The target was a DUF86 domain-containing protein, with the sequence: MNKKPRYPLFFLYHIKESIEAIAIHIQQGKQVFLTNRTVQMAVLRELEIIGEAANKLPDEFKNQYPSVPWRDITDLRNILAHHYWAIDLETVWNIIHNRDKLPDLKAQVKTCIQNLENRIDKD

The starting minibinder had the sequence: MKSLLERLQEYKARIGGKVTFEEFYAIMMQYSRDVAAEAAKEDPSALDGYWQFAMDNMEEYLDAWEEVNA

Predicted starting complex, target first:
Amino acid sequence: MNKKPRYPLFFLYHIKESIEAIAIHIQQGKQVFLTNRTVQMAVLRELEIIGEAANKLPDEFKNQYPSVPWRDITDLRNILAHHYWAIDLETVWNIIHNRDKLPDLKAQVKTCIQNLENRIDKD
Amino acid sequence: MKSLLERLQEYKARIGGKVTFEEFYAIMMQYSRDVAAEAAKEDPSALDGYWQFAMDNMEEYLDAWEEVNA
């Protein structure tokens, strides 16, 4: 039995679900995010989860998807390691809201999942 | 508390087919949250660790998914 496809799937679903959770957390908009500490901490926690999951993806998997900025994504795991006052919330908002950032990552992750699930069906 | 495998088996019986990875993932994460919530009765900080708990037990949980679909 080849377990390789199931390991990337586990981490890809972590990433996908955390992106979806962020979308829910920020439904009230940018001003709520910039002023509500509970919303901020929820988003930062989800970003850390995304970075941890991306870090655990096998390098040989990541090499198949070189257009995905895996290094930038894995660096998200350290966002809560900074002192809270050092975190640039405007930059975080740009990462989580702008179409060519986190929403684009979600689409790329869904493609990876579809490809891996098709391989499981053949095996 | 029911085990992850028992939860997956009950779900499979209800749907009458294989459990997709998406369905497994949702059930597995709820199981991880339930385990963390039970531990939190003794140590409230345990709730913060449910994501890491799922990662630490990943192979066991993936084995349960494959077993229910065998």

All structures and binding effects described here were predicted by computation, and none was measured.

## Trial 1: Phe21 and Glu66

Mutating the binder's phenylalanine 21 to tryptophan and glutamate 66 to isoleucine was predicted to weaken binding. Phe21, on helix 2, had rested against the target's Leu9, Phe10 and Tyr13, and tryptophan kept these contacts while also reaching Arg6. Glu66, on helix 3, had formed a salt bridge with target Arg6, whereas the uncharged isoleucine lay against target Met1 and Lys3. Losing the charge pair may have mattered, but the mutations were not separated. The starting design remained the parent, the best design so far and the basis for the next trial.

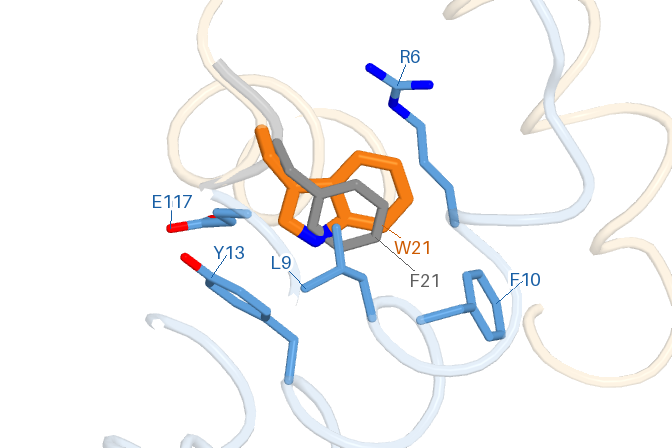
Phenylalanine 21 (gray) to tryptophan (orange), with target Arg6, Leu9, Phe10 and Tyr13 in blue. These views use one predicted model apiece and draw its polar contacts as dashes; the text follows the consensus of the predictions, so the two can differ.

## Trial 2: Phe21 and Glu66

Predicted affinity decreased sharply with phenylalanine 21 to alanine and glutamate 66 to asparagine. The variant could not be placed reliably on the target, so its contacts were unknown. Removing both an aromatic ring and a negative charge plausibly cost the binder its hold near target Phe10 and Arg6.

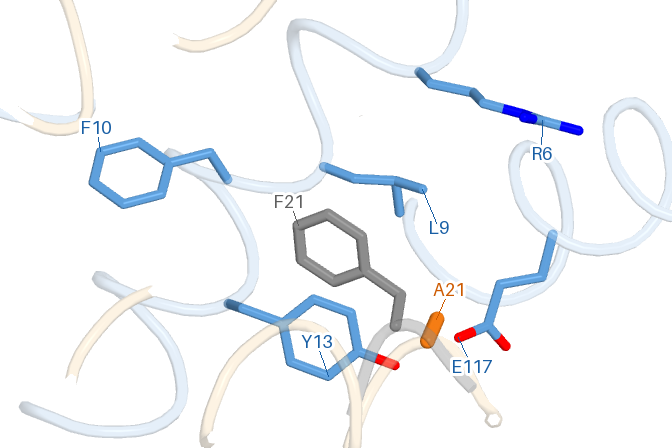
Phenylalanine 21 to alanine, with target Arg6, Leu9, Phe10 and Tyr13.

## Trial 3: Tyr25 and Met29

Together, tyrosine 25 to phenylalanine and methionine 29 to isoleucine were predicted to diminish binding. In the parent, both helix 2 residues touched target His14, and Tyr25 also hydrogen-bonded to it while lying against target Tyr13 and Glu17. The variant sat differently, with Phe25 on the target's Leu9, Phe10 and Tyr13, and Ile29 on Tyr13. The missing hydroxyl or the branched, less adaptable isoleucine could have prompted the shift.

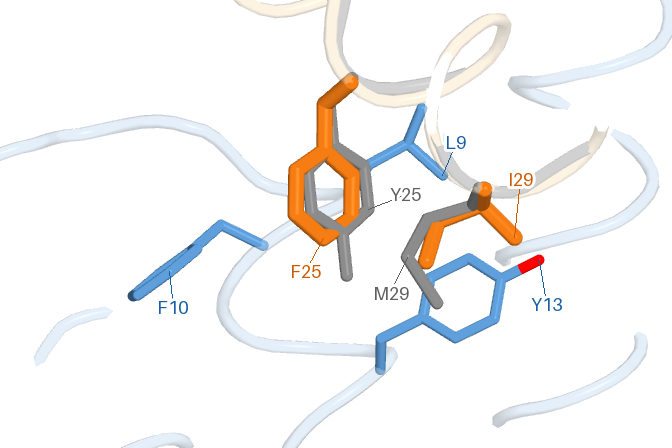
Tyrosine 25 to phenylalanine and methionine 29 to isoleucine, with the parent overlaid on the new pose beside target Leu9, Phe10 and Tyr13.

## Trial 4: Tyr25 and Asp63

Changing tyrosine 25 to isoleucine and aspartate 63 to glutamate was predicted to weaken binding greatly. No dependable model of the complex emerged. Asp63, on helix 3, had paired with target Arg6, and glutamate preserved its charge. That made the lost ring at position 25 the likelier cause, although neither mutation was tried alone.

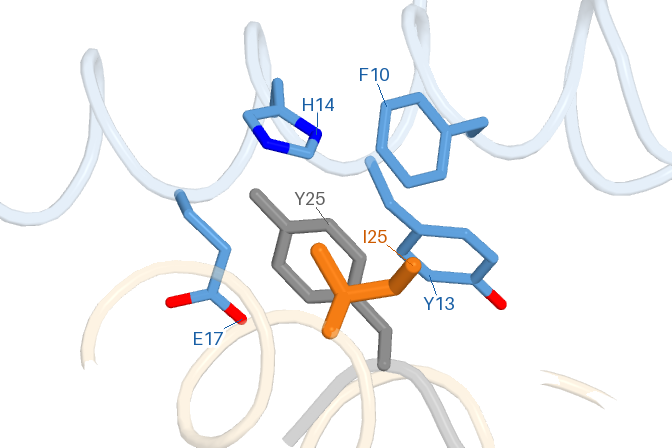
Tyrosine 25 to isoleucine, with target Phe10, Tyr13, His14 and Glu17.

## Trial 5: Tyr61

Tyrosine 61 to phenylalanine was predicted to strengthen binding, and this variant became the parent. Neither ring at this helix 3 position touched the target consistently, so the contacts did not explain the gain. Removing the hydroxyl may have suited the binder's own packing.

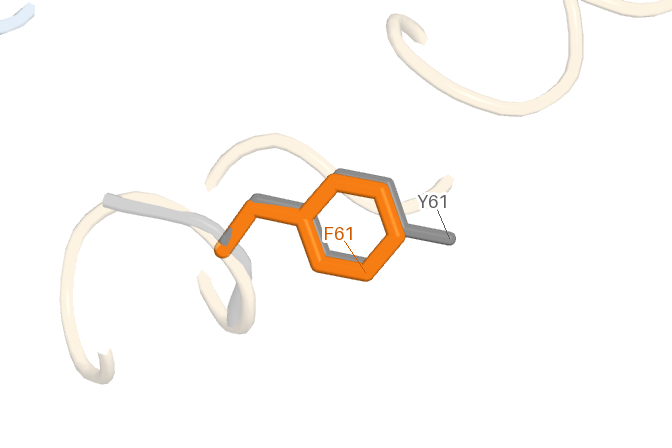
Tyrosine 61 to phenylalanine, with no target residue near enough to draw.

## Trial 6: Glu22

With glutamate 22 mutated to isoleucine, predicted affinity decreased steeply. Glu22, on helix 2, had leaned against target Tyr13, and the variant had no trustworthy bound position. Isoleucine branches close to the backbone and may have fitted beside that ring less well than flexible glutamate, but so modest a contact hardly explained the size of the loss.

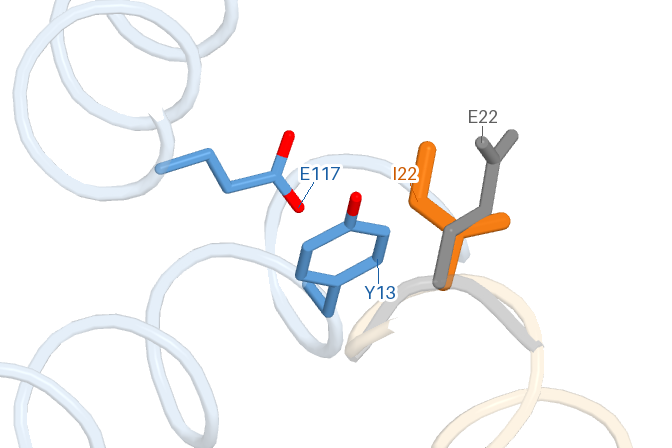
Glutamate 22 to isoleucine, overlaid on the parent's pose beside target Tyr13 and Glu117.

## Trial 7: Met58

Methionine 58 to glycine was predicted to diminish binding. From helix 3, Met58 had reached an aromatic patch formed by the target's Tyr7, Phe10 and Phe11. Glycine only grazed Phe10, and binder Leu62 lost its contact with that ring. Having no side chain, glycine probably left the patch poorly covered, and its flexibility may also have loosened the helix.

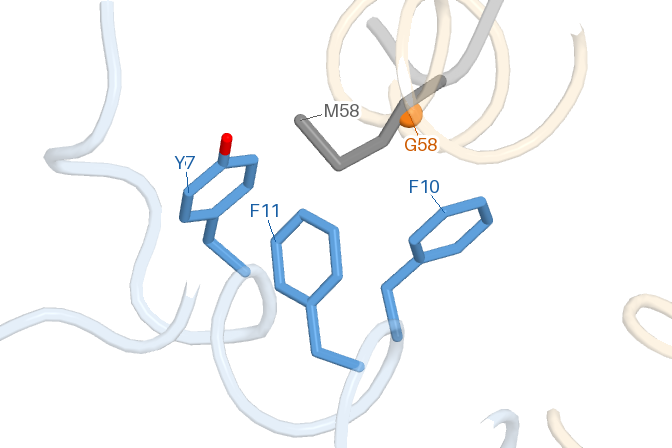
Methionine 58 to glycine, with target Tyr7, Phe10 and Phe11.

## Trial 8: Glu59

Predicted affinity decreased on changing glutamate 59 to phenylalanine. Glu59, on helix 3, had both touched target Tyr7 and hydrogen-bonded to it. Phenylalanine still lay against Tyr7, but its ring could not supply that bond, suggesting that a polar partner suited this spot better than extra hydrophobic surface.

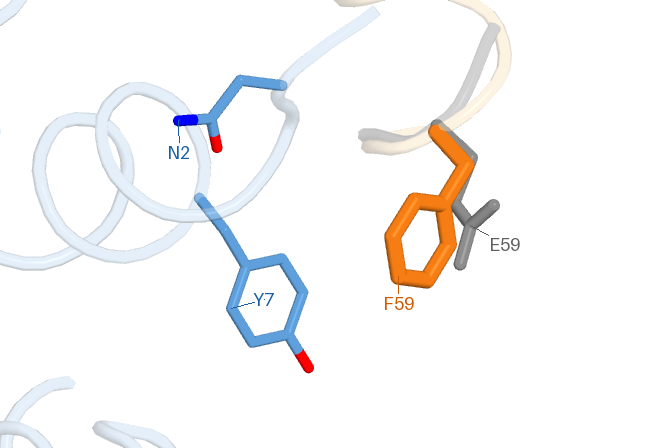
Glutamate 59 to phenylalanine, with target Asn2 and Tyr7.

## Trial 9: Glu66

Glutamate 66 to tryptophan was predicted to weaken binding. The salt bridge to target Arg6 disappeared, tryptophan found no lasting partner, and binder Leu62 no longer packed against Arg6. As a single mutation, this supported a role for the negative charge, consistent with trials 1 and 2.

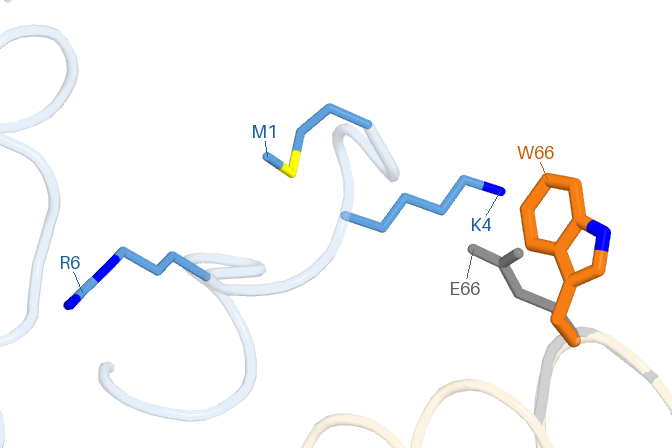
Glutamate 66 to tryptophan, with target Met1, Lys4 and Arg6.

## Trial 10: Leu62

Mutating leucine 62 to methionine decreased predicted affinity. Leu62, on helix 3, had nestled among the target's Arg6, Tyr7 and Phe10, with a backbone hydrogen bond to Arg6. Methionine still touched Arg6 and Phe10 but gave up Tyr7 and the bond. Both side chains are hydrophobic, so leucine's compact, branched shape seemed to matter.

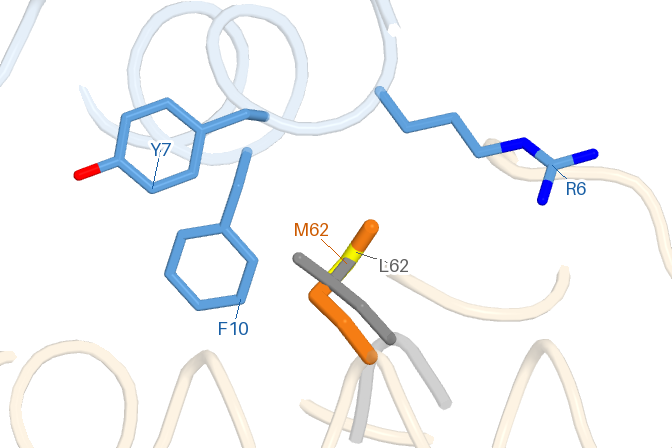
Leucine 62 to methionine, with target Arg6, Tyr7 and Phe10.

## Trial 11: Ala54

Alanine 54 to methionine left predicted affinity essentially unchanged and was not kept. Ala54, on helix 3, had only brushed target Phe10 and His14. Methionine made fuller contact with His14, but binder Met29 and Met55 both lost theirs, so the longer side chain apparently just took over from its neighbours.

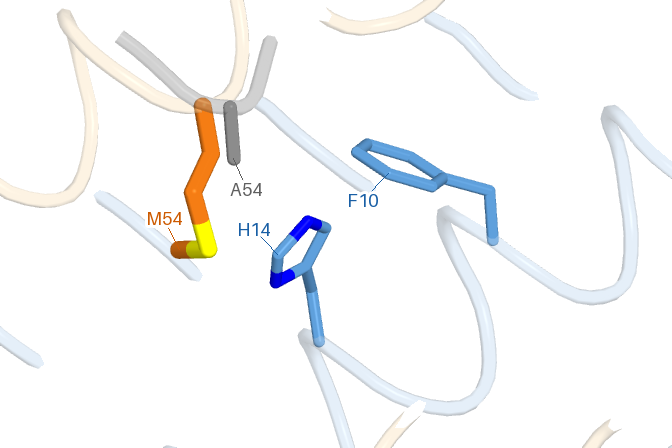
Alanine 54 to methionine, with target Phe10 and His14.

## Trial 12: Leu62

Leucine 62 to tyrosine was predicted to diminish binding severely. Tyrosine nevertheless touched the target's Arg6, Tyr7 and Phe10 and hydrogen-bonded to their backbone, so the contacts did not account for the loss. The bulky ring may have strained a site better shaped for leucine. New hydrogen bonds in a model were thus no guarantee of a better design.

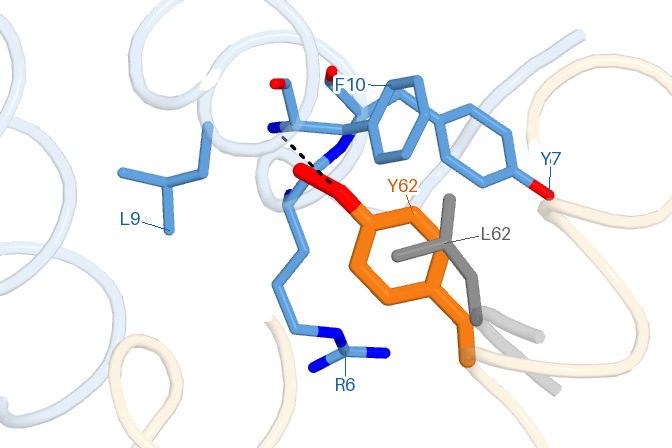
Leucine 62 to tyrosine, with target Arg6, Tyr7, Leu9 and Phe10.

## Trial 13: Met28

A large decrease in predicted affinity followed the mutation of methionine 28 to tryptophan. Both side chains met target Phe10 from helix 2, but the surroundings rearranged. Binder Tyr25, Met29 and Trp51 gained contact with Phe10, binder Leu62 lost it, and Trp51 left target Ile49. The large, rigid ring probably disturbed packing that flexible methionine had allowed.

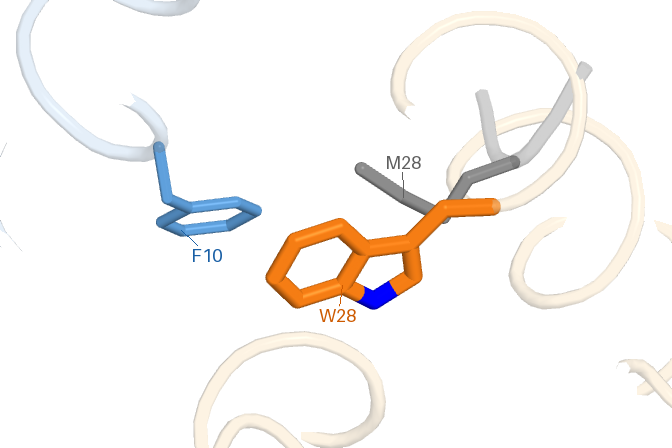
Methionine 28 to tryptophan, with target Phe10.

## Trial 14: Met55

Methionine 55 to histidine made little difference to predicted binding, and the parent was retained. Met55, on helix 3, had contacted the target's Phe11, His14 and Lys56, and histidine kept Phe11 and Lys56. A new salt bridge between binder Glu59 and target Arg6 may have offset the lost packing.

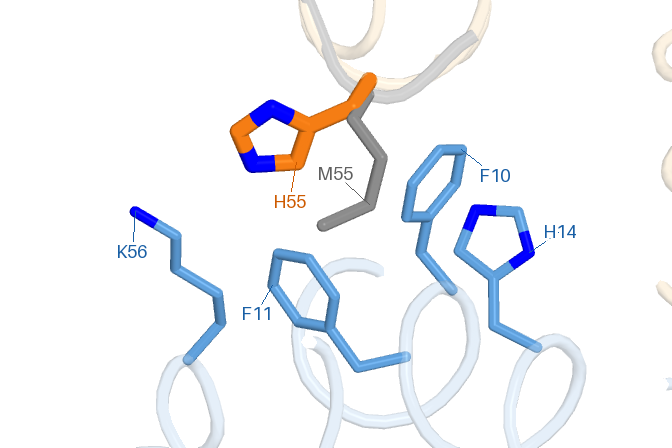
Methionine 55 to histidine, with target Phe10, Phe11, His14 and Lys56.

## Trial 15: Leu47 and Ala54

Leucine 47 to glutamate with alanine 54 to serine was predicted to boost binding, and both mutations were carried forward. Serine hydrogen-bonded to target His14, offering its ring a polar partner with little added bulk. Position 47, also on helix 3, had no stable target contact before or after. The new bond was a plausible explanation, but Glu47 could have helped through the binder's fold or overall charge, so neither could take sole credit.

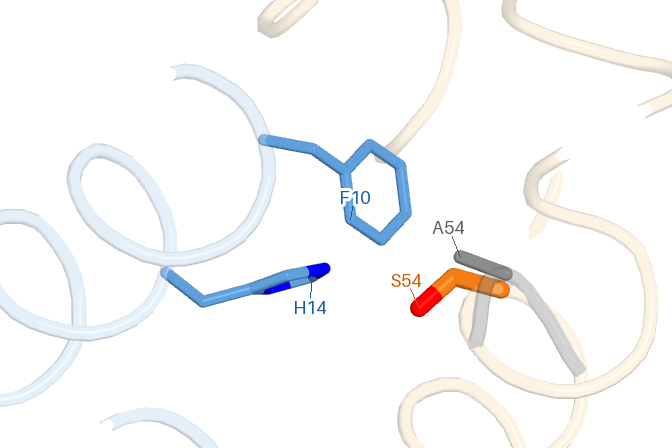
Alanine 54 to serine, with target Phe10 and His14.

## Trial 16: Met58

Predicted affinity increased with methionine 58 to alanine, and the mutation was kept. Alanine gave up target Tyr7 but still sat against Phe10 and Phe11. Elsewhere, binder Phe24 reached target Phe10, binder Trp51 traded target His14 for Glu48, and binder Asp48 regained a salt bridge to target Arg45 that had lapsed in trial 15. Binder Tyr25 lost its hydrogen bond to His14.

Alanine may have let the helices settle closer while keeping a methyl group and a preference for helix, both of which glycine lacked. Glycine had been tried in an earlier parent, however, so the comparison was imperfect.

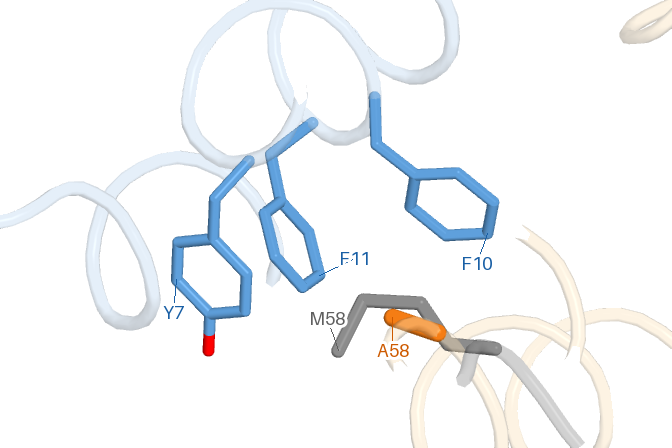
Methionine 58 to alanine, with target Tyr7, Phe10 and Phe11.

## The final design and the target's preferences

The best design combined leucine 47 to glutamate, alanine 54 to serine, methionine 58 to alanine and tyrosine 61 to phenylalanine. It was predicted to bind far more strongly than the start, with a confidently modelled interface.

Its sequence was: MKSLLERLQEYKARIGGKVTFEEFYAIMMQYSRDVAAEAAKEDPSAEDGYWQFSMDNAEEFLDAWEEVNA

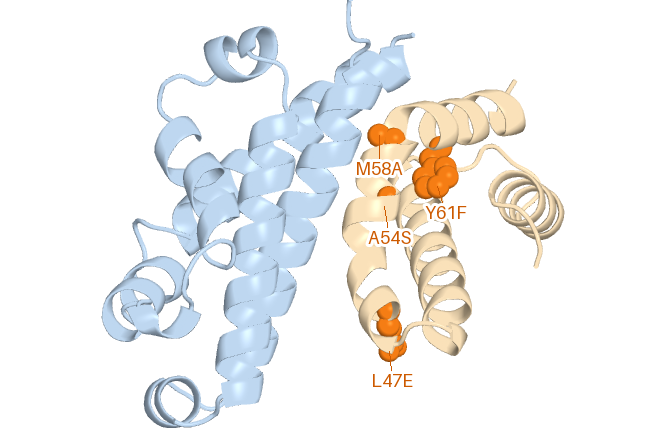
The final complex, with the target in pale blue, the binder in pale orange and the side chains that differ from the start as orange spheres.

The predictions favored a binder whose helices 2 and 3 covered the target's Tyr7, Phe10, Phe11, Tyr13 and His14 with closely fitting side chains. On helix 2, this meant flexible Glu22 and Met28 alongside aromatic Phe21 and Tyr25, although those rings were changed only in paired mutations. On helix 3, it meant small alanine at 58, branched leucine at 62 and, jointly with Glu47, a hydrogen-bonding serine at 54. Position 55 tolerated histidine as well as methionine, and phenylalanine was preferred to tyrosine at 61, away from the target. Binder Trp51 covered target Glu48, Ile49 and Glu52 but was never varied.

Around this core, the predictions favored acidic residues, with binder Glu59, Asp63 and Glu66 all pairing with target Arg6 in the final model. They disfavored removing the charge at 22, 59 or 66, placing glycine at 58 or methionine at 62, and especially introducing large rings at 28 or 62.